Side chains at the interface of a minibinder and PanD regulatory factor

The starting design is a 94-residue minibinder that sets three strands and two helices against PanD regulatory factor from Xenorhabdus. All structures and binding effects described here come from computation, not experiment.

Target sequence: MKLTIKPIRVLSQQDKIDLKKIWPEQDTQEWEVLLAGDQKLFVAQFNGRLLAAVKVTLNSSTGILEDFCVREVTRRRGVGSYLLEQVKAAFPEINRWEWSLNHFPDIHDPALSGFMAACDFRYDAQKNDYYCE

Starting binder sequence: MELEFFEEDGKNYVIVTFESDGKEVRLRLPFEIVLDDDSEEPPKLYITIDEDDYEERLEEEGVEPSEELIEEVIEKIKEYYKENGVKVNDVFII

Modelled complex:
Amino acid sequence: MKLTIKPIRVLSQQDKIDLKKIWPEQDTQEWEVLLAGDQKLFVAQFNGRLLAAVKVTLNSSTGILEDFCVREVTRRRGVGSYLLEQVKAAFPEINRWEWSLNHFPDIHDPALSGFMAACDFRYDAQKNDYYCE
Amino acid sequence: MELEFFEEDGKNYVIVTFESDGKEVRLRLPFEIVLDDDSEEPPKLYITIDEDDYEERLEEEGVEPSEELIEEVIEKIKEYYKENGVKVNDVFII
């Protein structure tokens, strides 16, 4: 499959252009700080272009997903679910994945809950987060 | 929606024609044909359209982007090739 899920350690100029389309409110400085630290940046790439991205933090046996986003023009092509599937497969030692809601103040939005259910995530009222095990 | 395909100066183009707000809209979109010939799978053919090209053409015509429009363009392109005996696995706006 031409669609490839991979971690990125170095951003090309095209990668920076594509990431700006994925995360319009973020900038290169934020991404370079991320890459110098302990977080991992996973992307979905097709024909040299980035279509989706997510930030991954590994904490013991728990994985934390942040800022998951698929470019609007590419949605409904299975890119998002494939990204999640391959991130989970890359870290088989992780027993629990949590979806950070830092940028989702309305946890009762039906669009959010529908997407989470389609990806087998369940709501945890104590943490106010979505998770899967 | 109607499609017209042509080649100019060695580049592939599709003209997508449809009605929006009572006016005829024509989008002239460059596209690329991408062959995925992974030796472990049967060869697959894809078409890509650059997002900047797509959005620039919509802006020039005053047409608001929508998922419905993207899906219709993609399905019509796939249908055109299918009618000409060629299976396109998918069309990506990248």
């Amino acid at each position: 499959m031409k669609l490839t899920i991979k971690p990125i350690r170095v951003l090309s100029q095209q990668d920076k252009i594509d990431l700006k389309k994925i995360w319009p409110e973020q900038d290169t400085q934020e991404w370079e700080v991320l890459l110098a630290g302990d977080q991992k940046l996973f992307v979905a790439q097709f024909n040299g272009r980035l279509l989706a991205a997510v930030k991954v933090t590994l904490n013991s046996s728990t994985g934390i997903l942040e800022d998951f986003c698929v470019r609007e023009v590419t949605r409904r092509r299975g890119v998002g679910s494939y990204l999640l599937e391959q991130v989970k497969a890359a870290f088989p030692e992780i027993n629990r994945w949590e979806w950070s809601l830092n940028h989702f103040p309305d946890i009762h939005d039906p669009a959010l809950s529908g997407f989470m259910a389609a990806c087998d995530f369940r709501y945890d009222a104590q943490k106010n987060d979505y998770y899967c095990e | 929606m109607e499609l017209e395909f042509f080649e100019e100066d060695g580049k592939n183009y599709v003209i997508v024609t449809f009605e929006s707000d009572g006016k005829e809209v024509r989008l002239r979109l460059p596209f690329e044909i991408v062959l995925d010939d992974d030796s472990e799978e049967p060869p697959k053919l894809y078409i890509t359209i650059d997002e900047d090209d797509y959005e620039e053409r919509l802006e020039e015509e005053g047409v608001e982007p929508s998922e419905e429009l993207i899906e219709e363009v993609i399905e019509k392109i796939k249908e055109y090739y299918k009618e000409n005996g060629v299976k396109v696995n998918d069309v990506f706006i990248i």

On the binder's last strand, F92 lies against target F46, L51, T74 and R77, while I93 and I94 make backbone hydrogen bonds. Binder Y46 and T48 also meet target F46, and binder I70 meets target V73. Around them, acidic binder side chains pair with target K21, R49, R71, R76 and R77. Below, residues belong to the binder unless assigned to the target, and each mutant is built on the current lead, the best design so far.

If the binder takes on E32N and E51Q, its engagement with the target will likely be preserved. E32 only grazes target N47, and N32 has no steady partner. Q51 gives up salt bridges to target K21 and R71, but hydrogen-bonds to that arginine and still rests on target V73, which may compensate. The starting design remains the current lead.

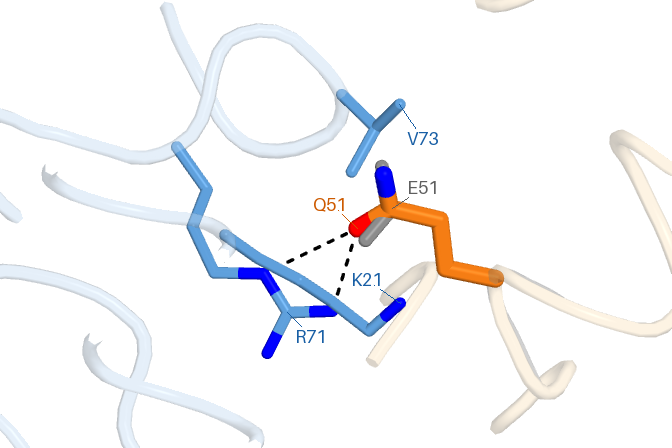
E51Q beside target K21, R71 and V73, with the old side chain gray, the new one orange and target residues blue. In every panel, a dashed line is a polar contact in that particular model; some don't hold up in repeat predictions, and the text doesn't count them.

With E51D and E71K in place, the binder is predicted to underperform the current lead. The original glutamates pair with target K21, R71 and R77, whereas the mutant cannot be placed reliably. A lysine facing target R77 could be repelled, and aspartate has less reach, but these effects cannot be separated. Neither mutation is kept.

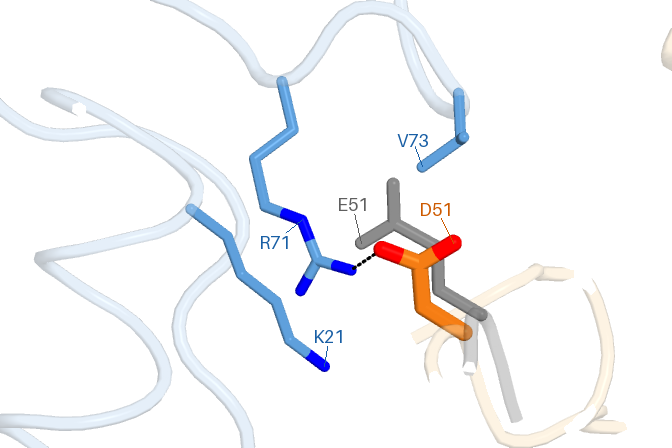
E51D with target K21, R71 and V73.

In predicted binding, the mutant carrying D50E and D90E is improved. Each side chain grows by a methylene and keeps its salt bridge, E50 to target R49 and E90 to target R77. E90 also lies against its arginine. Extra reach may let the charges pair more comfortably, although I70 loses touch with target V73. Both mutations enter the current lead.

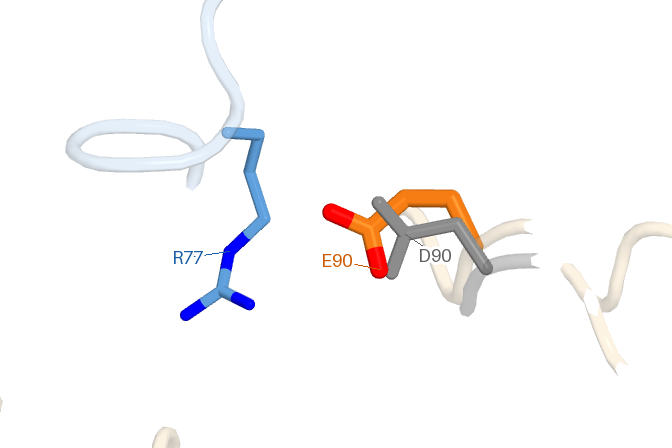
D90E with target R77.

If E55Y and E71L are made, binding will probably be improved. E55 has no steady partner, but Y55 hydrogen-bonds to target E72 and covers target V73, uses that suit a ring tipped with a hydroxyl. L71 trades salt bridges to target R76 and R77 for packing against target R76, which now pairs with E68. V91 also gains a backbone hydrogen bond to target R77. The mutations share the credit, and both are carried forward.

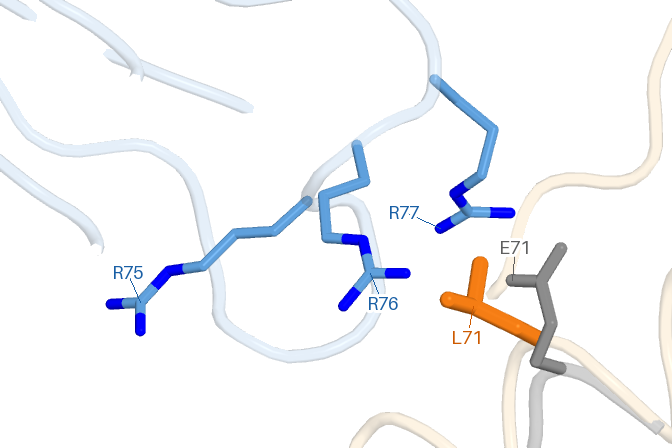
E71L with target R75, R76 and R77.

If the binder takes on D36V and T48L, its engagement will likely be impaired. D36 touches target M1 and K2, while V36 keeps only the methionine. L48 retains the threonine's contact with target F46 and adds target N47, but elsewhere E68 loses its salt bridge to target R76. The added nonpolar bulk apparently fails to repay these losses, and the pair is dropped.

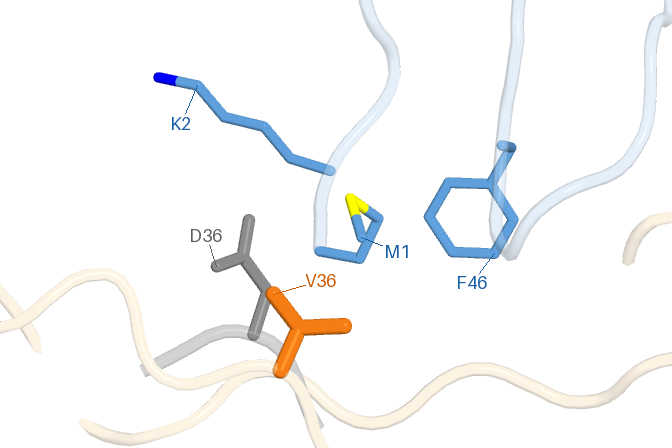
D36V with target M1, K2 and F46.

With E50D in place, the binder is expected to underperform the current lead. Both acids pair with target R49, so the local contacts do not explain the difference, though the link from E68 to target R76 disappears. This lone reversal suggests that glutamate's length matters at position 50, and E50 stays.

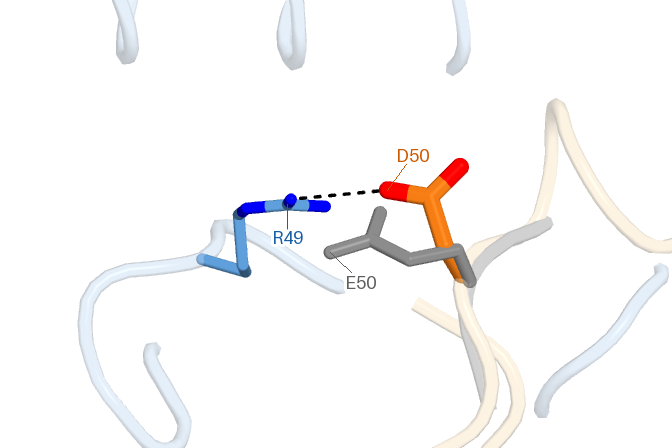
E50D with target R49.

In modelled binding, the mutant combining E50D and E51D is impaired. D50 now loses target R49 altogether. D51 pairs with target K21 as well as R71 but leaves target V73, and I94 loses its backbone hydrogen bonds to target R49 and R71. Since E50D is unfavorable alone, the share due to E51D is uncertain. Both glutamates are retained.

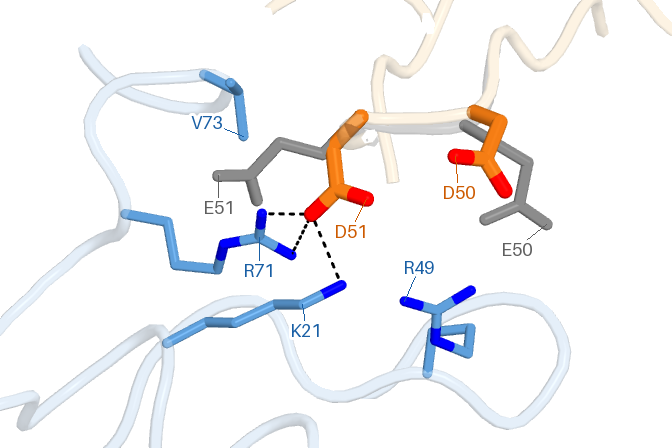
E51D and E50D with target K21, R49, R71 and V73.

If F92W is made, binding will probably be improved. In the current lead, F92 touches only target F46 and L51. W92 keeps these and extends to target T74, R77 and V79, while E67 gains a salt bridge to target R75. The larger indole seems to fill a mostly nonpolar hollow more completely than a phenyl ring does. W92 joins the current lead.

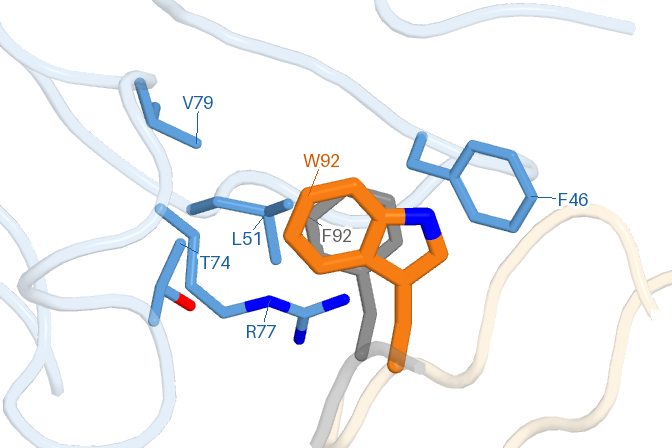
F92W with target F46, L51, T74, R77 and V79.

If the binder takes on E51R and E67M, its engagement will likely be severely impaired. The mutations remove the acids that pair with target R71 and R75, and no dependable bound arrangement emerges. Losing those charges while bringing an arginine toward a basic surface is a plausible cause. The current lead stands.

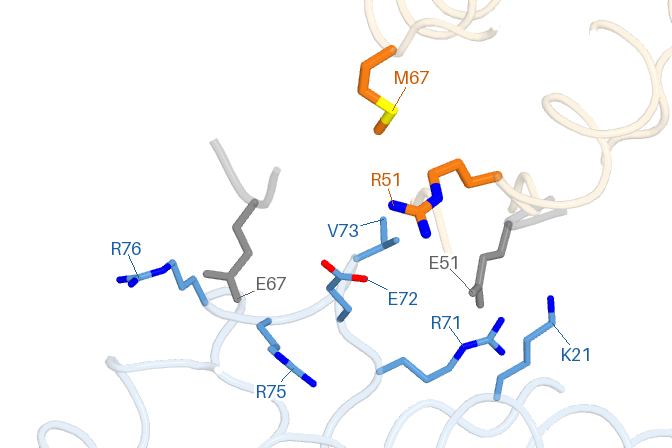
E51R and E67M with target K21, R71, E72, V73, R75 and R76.

With E50Y in place, the binder is predicted to fall far behind the current lead. Tyrosine leans on target R49 but cannot replace the salt bridge, and E67 also loses its pairing with target R75. Together with the aspartate result, this suggests that position 50 needs both charge and reach. The mutation is discarded.

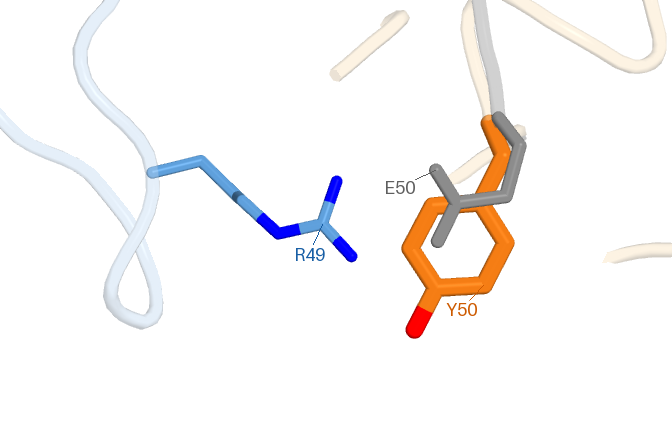
E50Y with target R49.

In computed binding, the mutant carrying P65Q and I70V is improved. Loop residue 65 only skims the target, whether proline or glutamine. The smaller V70 leaves target E72 but stays on target V73, which Y54 now also reaches, and T48 regains target F46. Trimming the side chain or freeing the loop may help the helices settle. This mutant becomes the current lead.

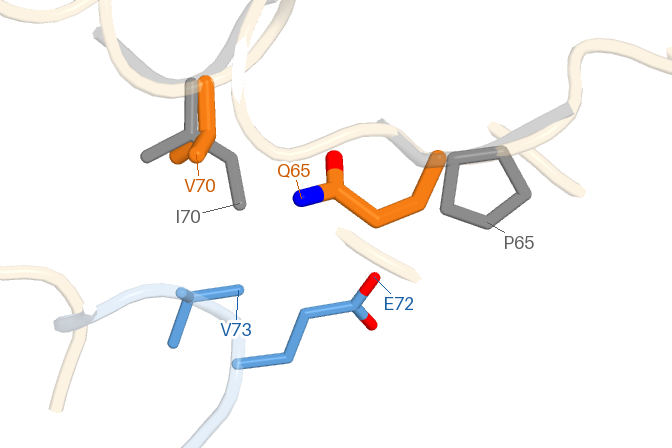
I70V and P65Q with target E72 and V73.

If D52E and Y54E are made, binding will probably be badly compromised. D52 pairs with target K21 and Y54 rests on target V73, but the mutant has no trustworthy placement. A carboxylate is probably a poor substitute for a ring beside valine, though lengthening residue 52 may also contribute. Neither is adopted.

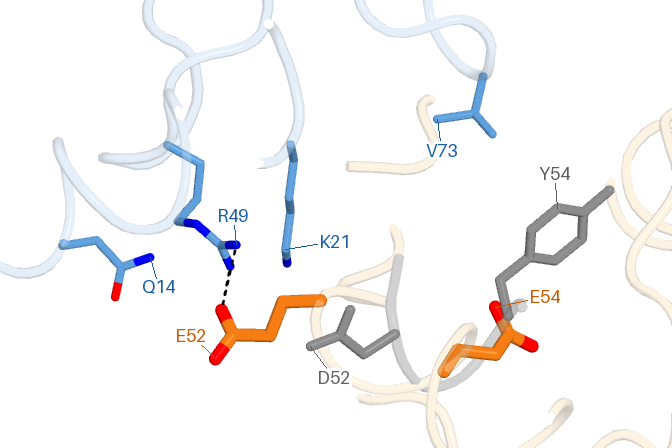
D52E and Y54E with target Q14, K21, R49 and V73.

If the binder takes on V34I and V91Y, its engagement will likely be greatly impaired. V34 touches target M1, and V91 makes a backbone hydrogen bond to target R77. The mutant's contacts are too uncertain to read. A bulky tyrosine might displace the strand carrying W92, but neither mutation is tested alone. Both valines stay.

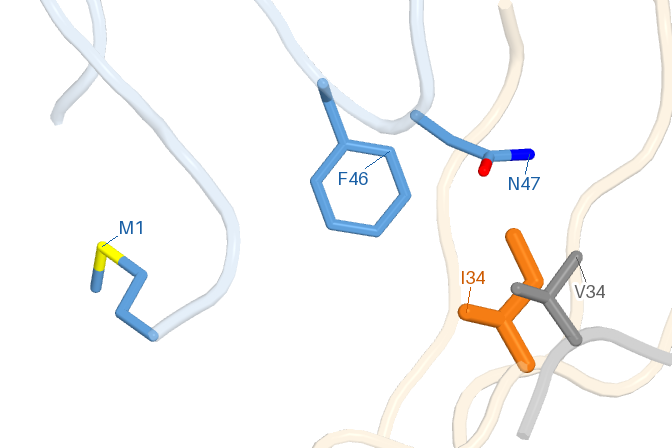
V34I with target M1, F46 and N47.

With V34L in place, the binder is expected to roughly match the current lead. Leucine keeps the valine's contact with target M1 and adds target N47. There seems to be room for a slightly larger side chain here, but an extra contact need not bring a benefit. V34 is retained.

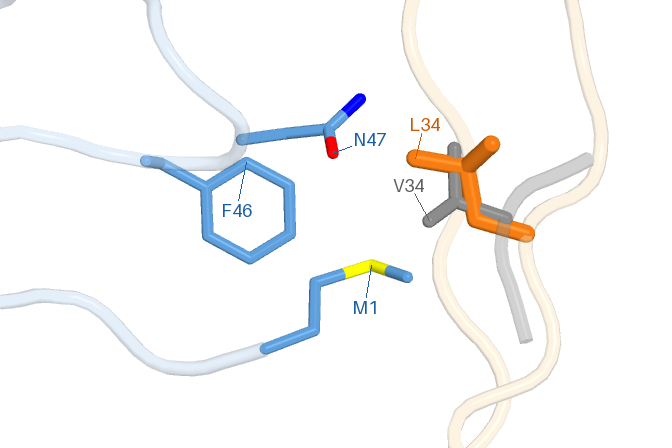
V34L with target M1, F46 and N47.

In predicted binding, the I94Q mutant is strongly impaired. Both side chains lie against target R49. Glutamine adds a hydrogen bond to the backbone of target F46, the residue's backbone hydrogen bond moves from target R71 to target R49, and T48 loses target F46. The new bond may not repay the cost of stripping water from an amide and shifting the strand end. I94 stays.

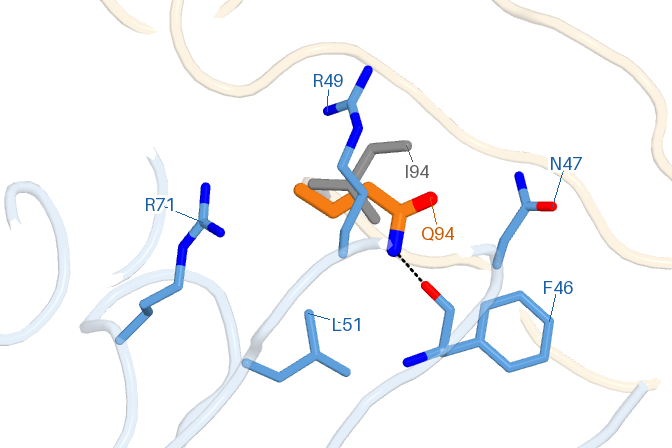
I94Q with target F46, N47, R49, L51 and R71.

If I74E is made, binding will probably be severely compromised. I74 lies against target R77, and with glutamate no convincing complex is found. An acid beside arginine might seem attractive, but this arginine already pairs with E90 and probably needs nonpolar support along its side chain. The isoleucine is kept.

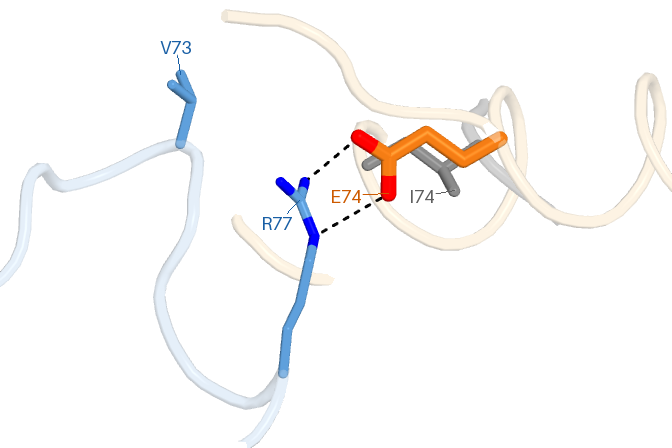
I74E with target V73 and R77.

If the binder takes on Y46W and E50Y, its engagement will likely be much impaired. In the current lead, Y46 meets target F46 and E50 pairs with target R49, while the mutant's position is unresolved. E50Y alone already carries a large predicted penalty, so little can be learned about tryptophan at position 46. Both are set aside.

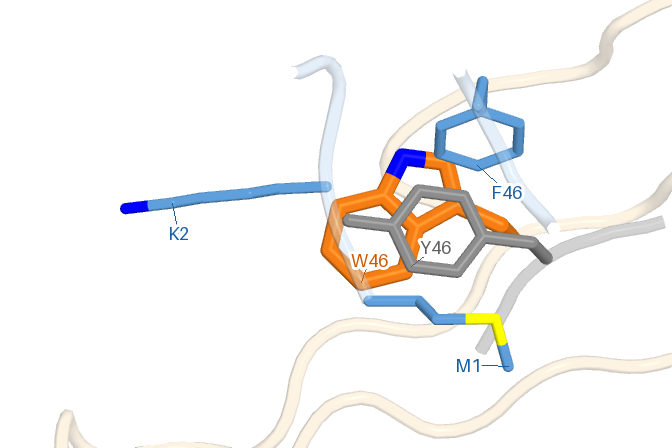
Y46W with target M1, K2 and F46.

With D38S and E51L in place, the binder is predicted to underperform the current lead by a wide margin. D38 sits in a loop without a steady partner, whereas E51 pairs with target R71 and touches target V73. The mutant cannot be placed with confidence. Loss of the arginine's polar partner is the likelier cause, though a loop effect remains possible. Neither mutation is kept.

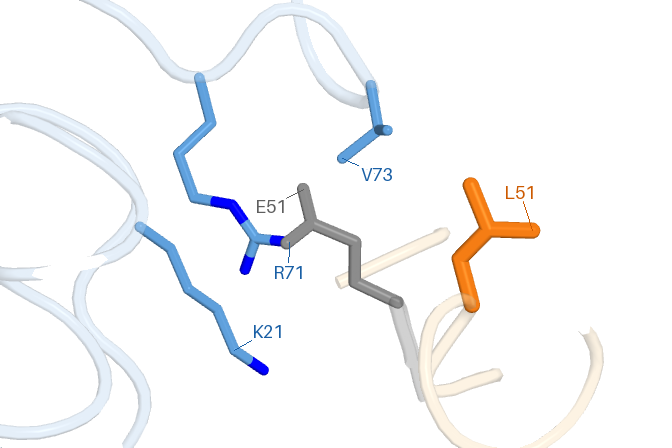
E51L with target K21, R71 and V73.

In modelled binding, the mutant carrying V70I and W92L is greatly impaired. W92 spans target L3, F46, L51, T74, R77 and V79, of which leucine reaches only the phenylalanine. I70, though larger than valine, merely brushes target V73, and E67 loses target R75. Emptying the hollow probably accounts for much of the decline, but V70I may add to it. The current lead is unchanged.

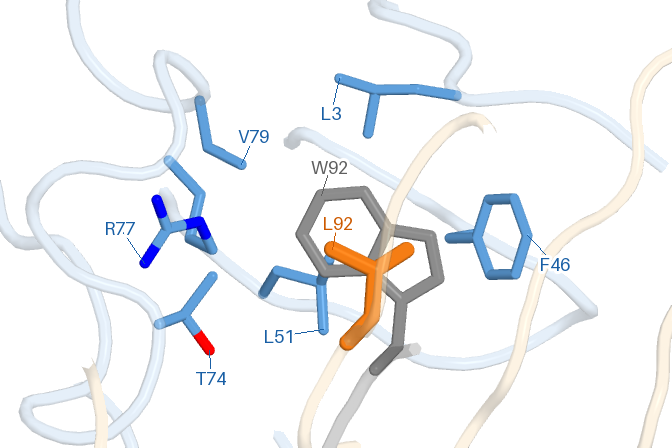
W92L with target L3, F46, L51, T74, R77 and V79.

The best design overall carries D50E, E55Y, P65Q, I70V, E71L, D90E and F92W. It is predicted to bind far better than the starting design, and its interface is modelled with confidence.

Final binder sequence: MELEFFEEDGKNYVIVTFESDGKEVRLRLPFEIVLDDDSEEPPKLYITIEEDDYYERLEEEGVEQSEELVLEVIEKIKEYYKENGVKVNEVWII

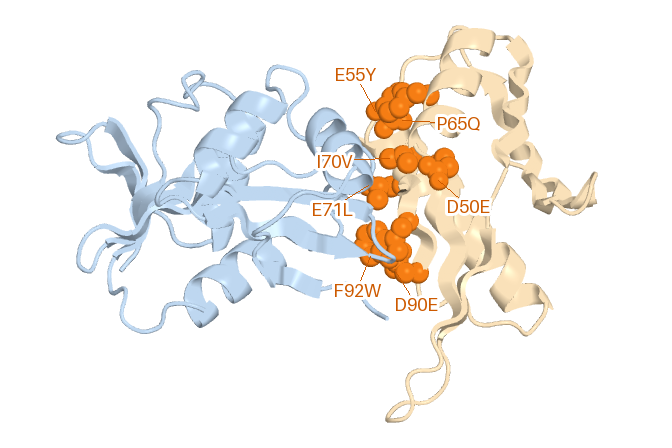
The final complex, with the target pale blue, the binder pale orange and side chains that differ from the start as orange spheres.

Against this target, the predictions favor a nonpolar center bordered by well-placed acids. The clearest preferences, each supported by a lone mutation, are tryptophan at 92 for the hollow around target F46, L51 and V79, glutamate at 50 for target R49, and nonpolar isoleucines at 74 and 94 against target R77 and R49. Position 51 appears to want a long polar partner for target R71, either glutamate or glutamine.

With less certainty, because they were changed in pairs, the predictions favor Y54, Y55 and V70 around target V73, L71 against target R76 and R77, and acids at 52, 67 and 90 facing target K21, R75 and R77. They disfavor shrinking residue 92, shortening or removing the acid at 50, bringing positive charge toward the target's arginines, and placing polar groups where those arginines rest on the binder's isoleucines.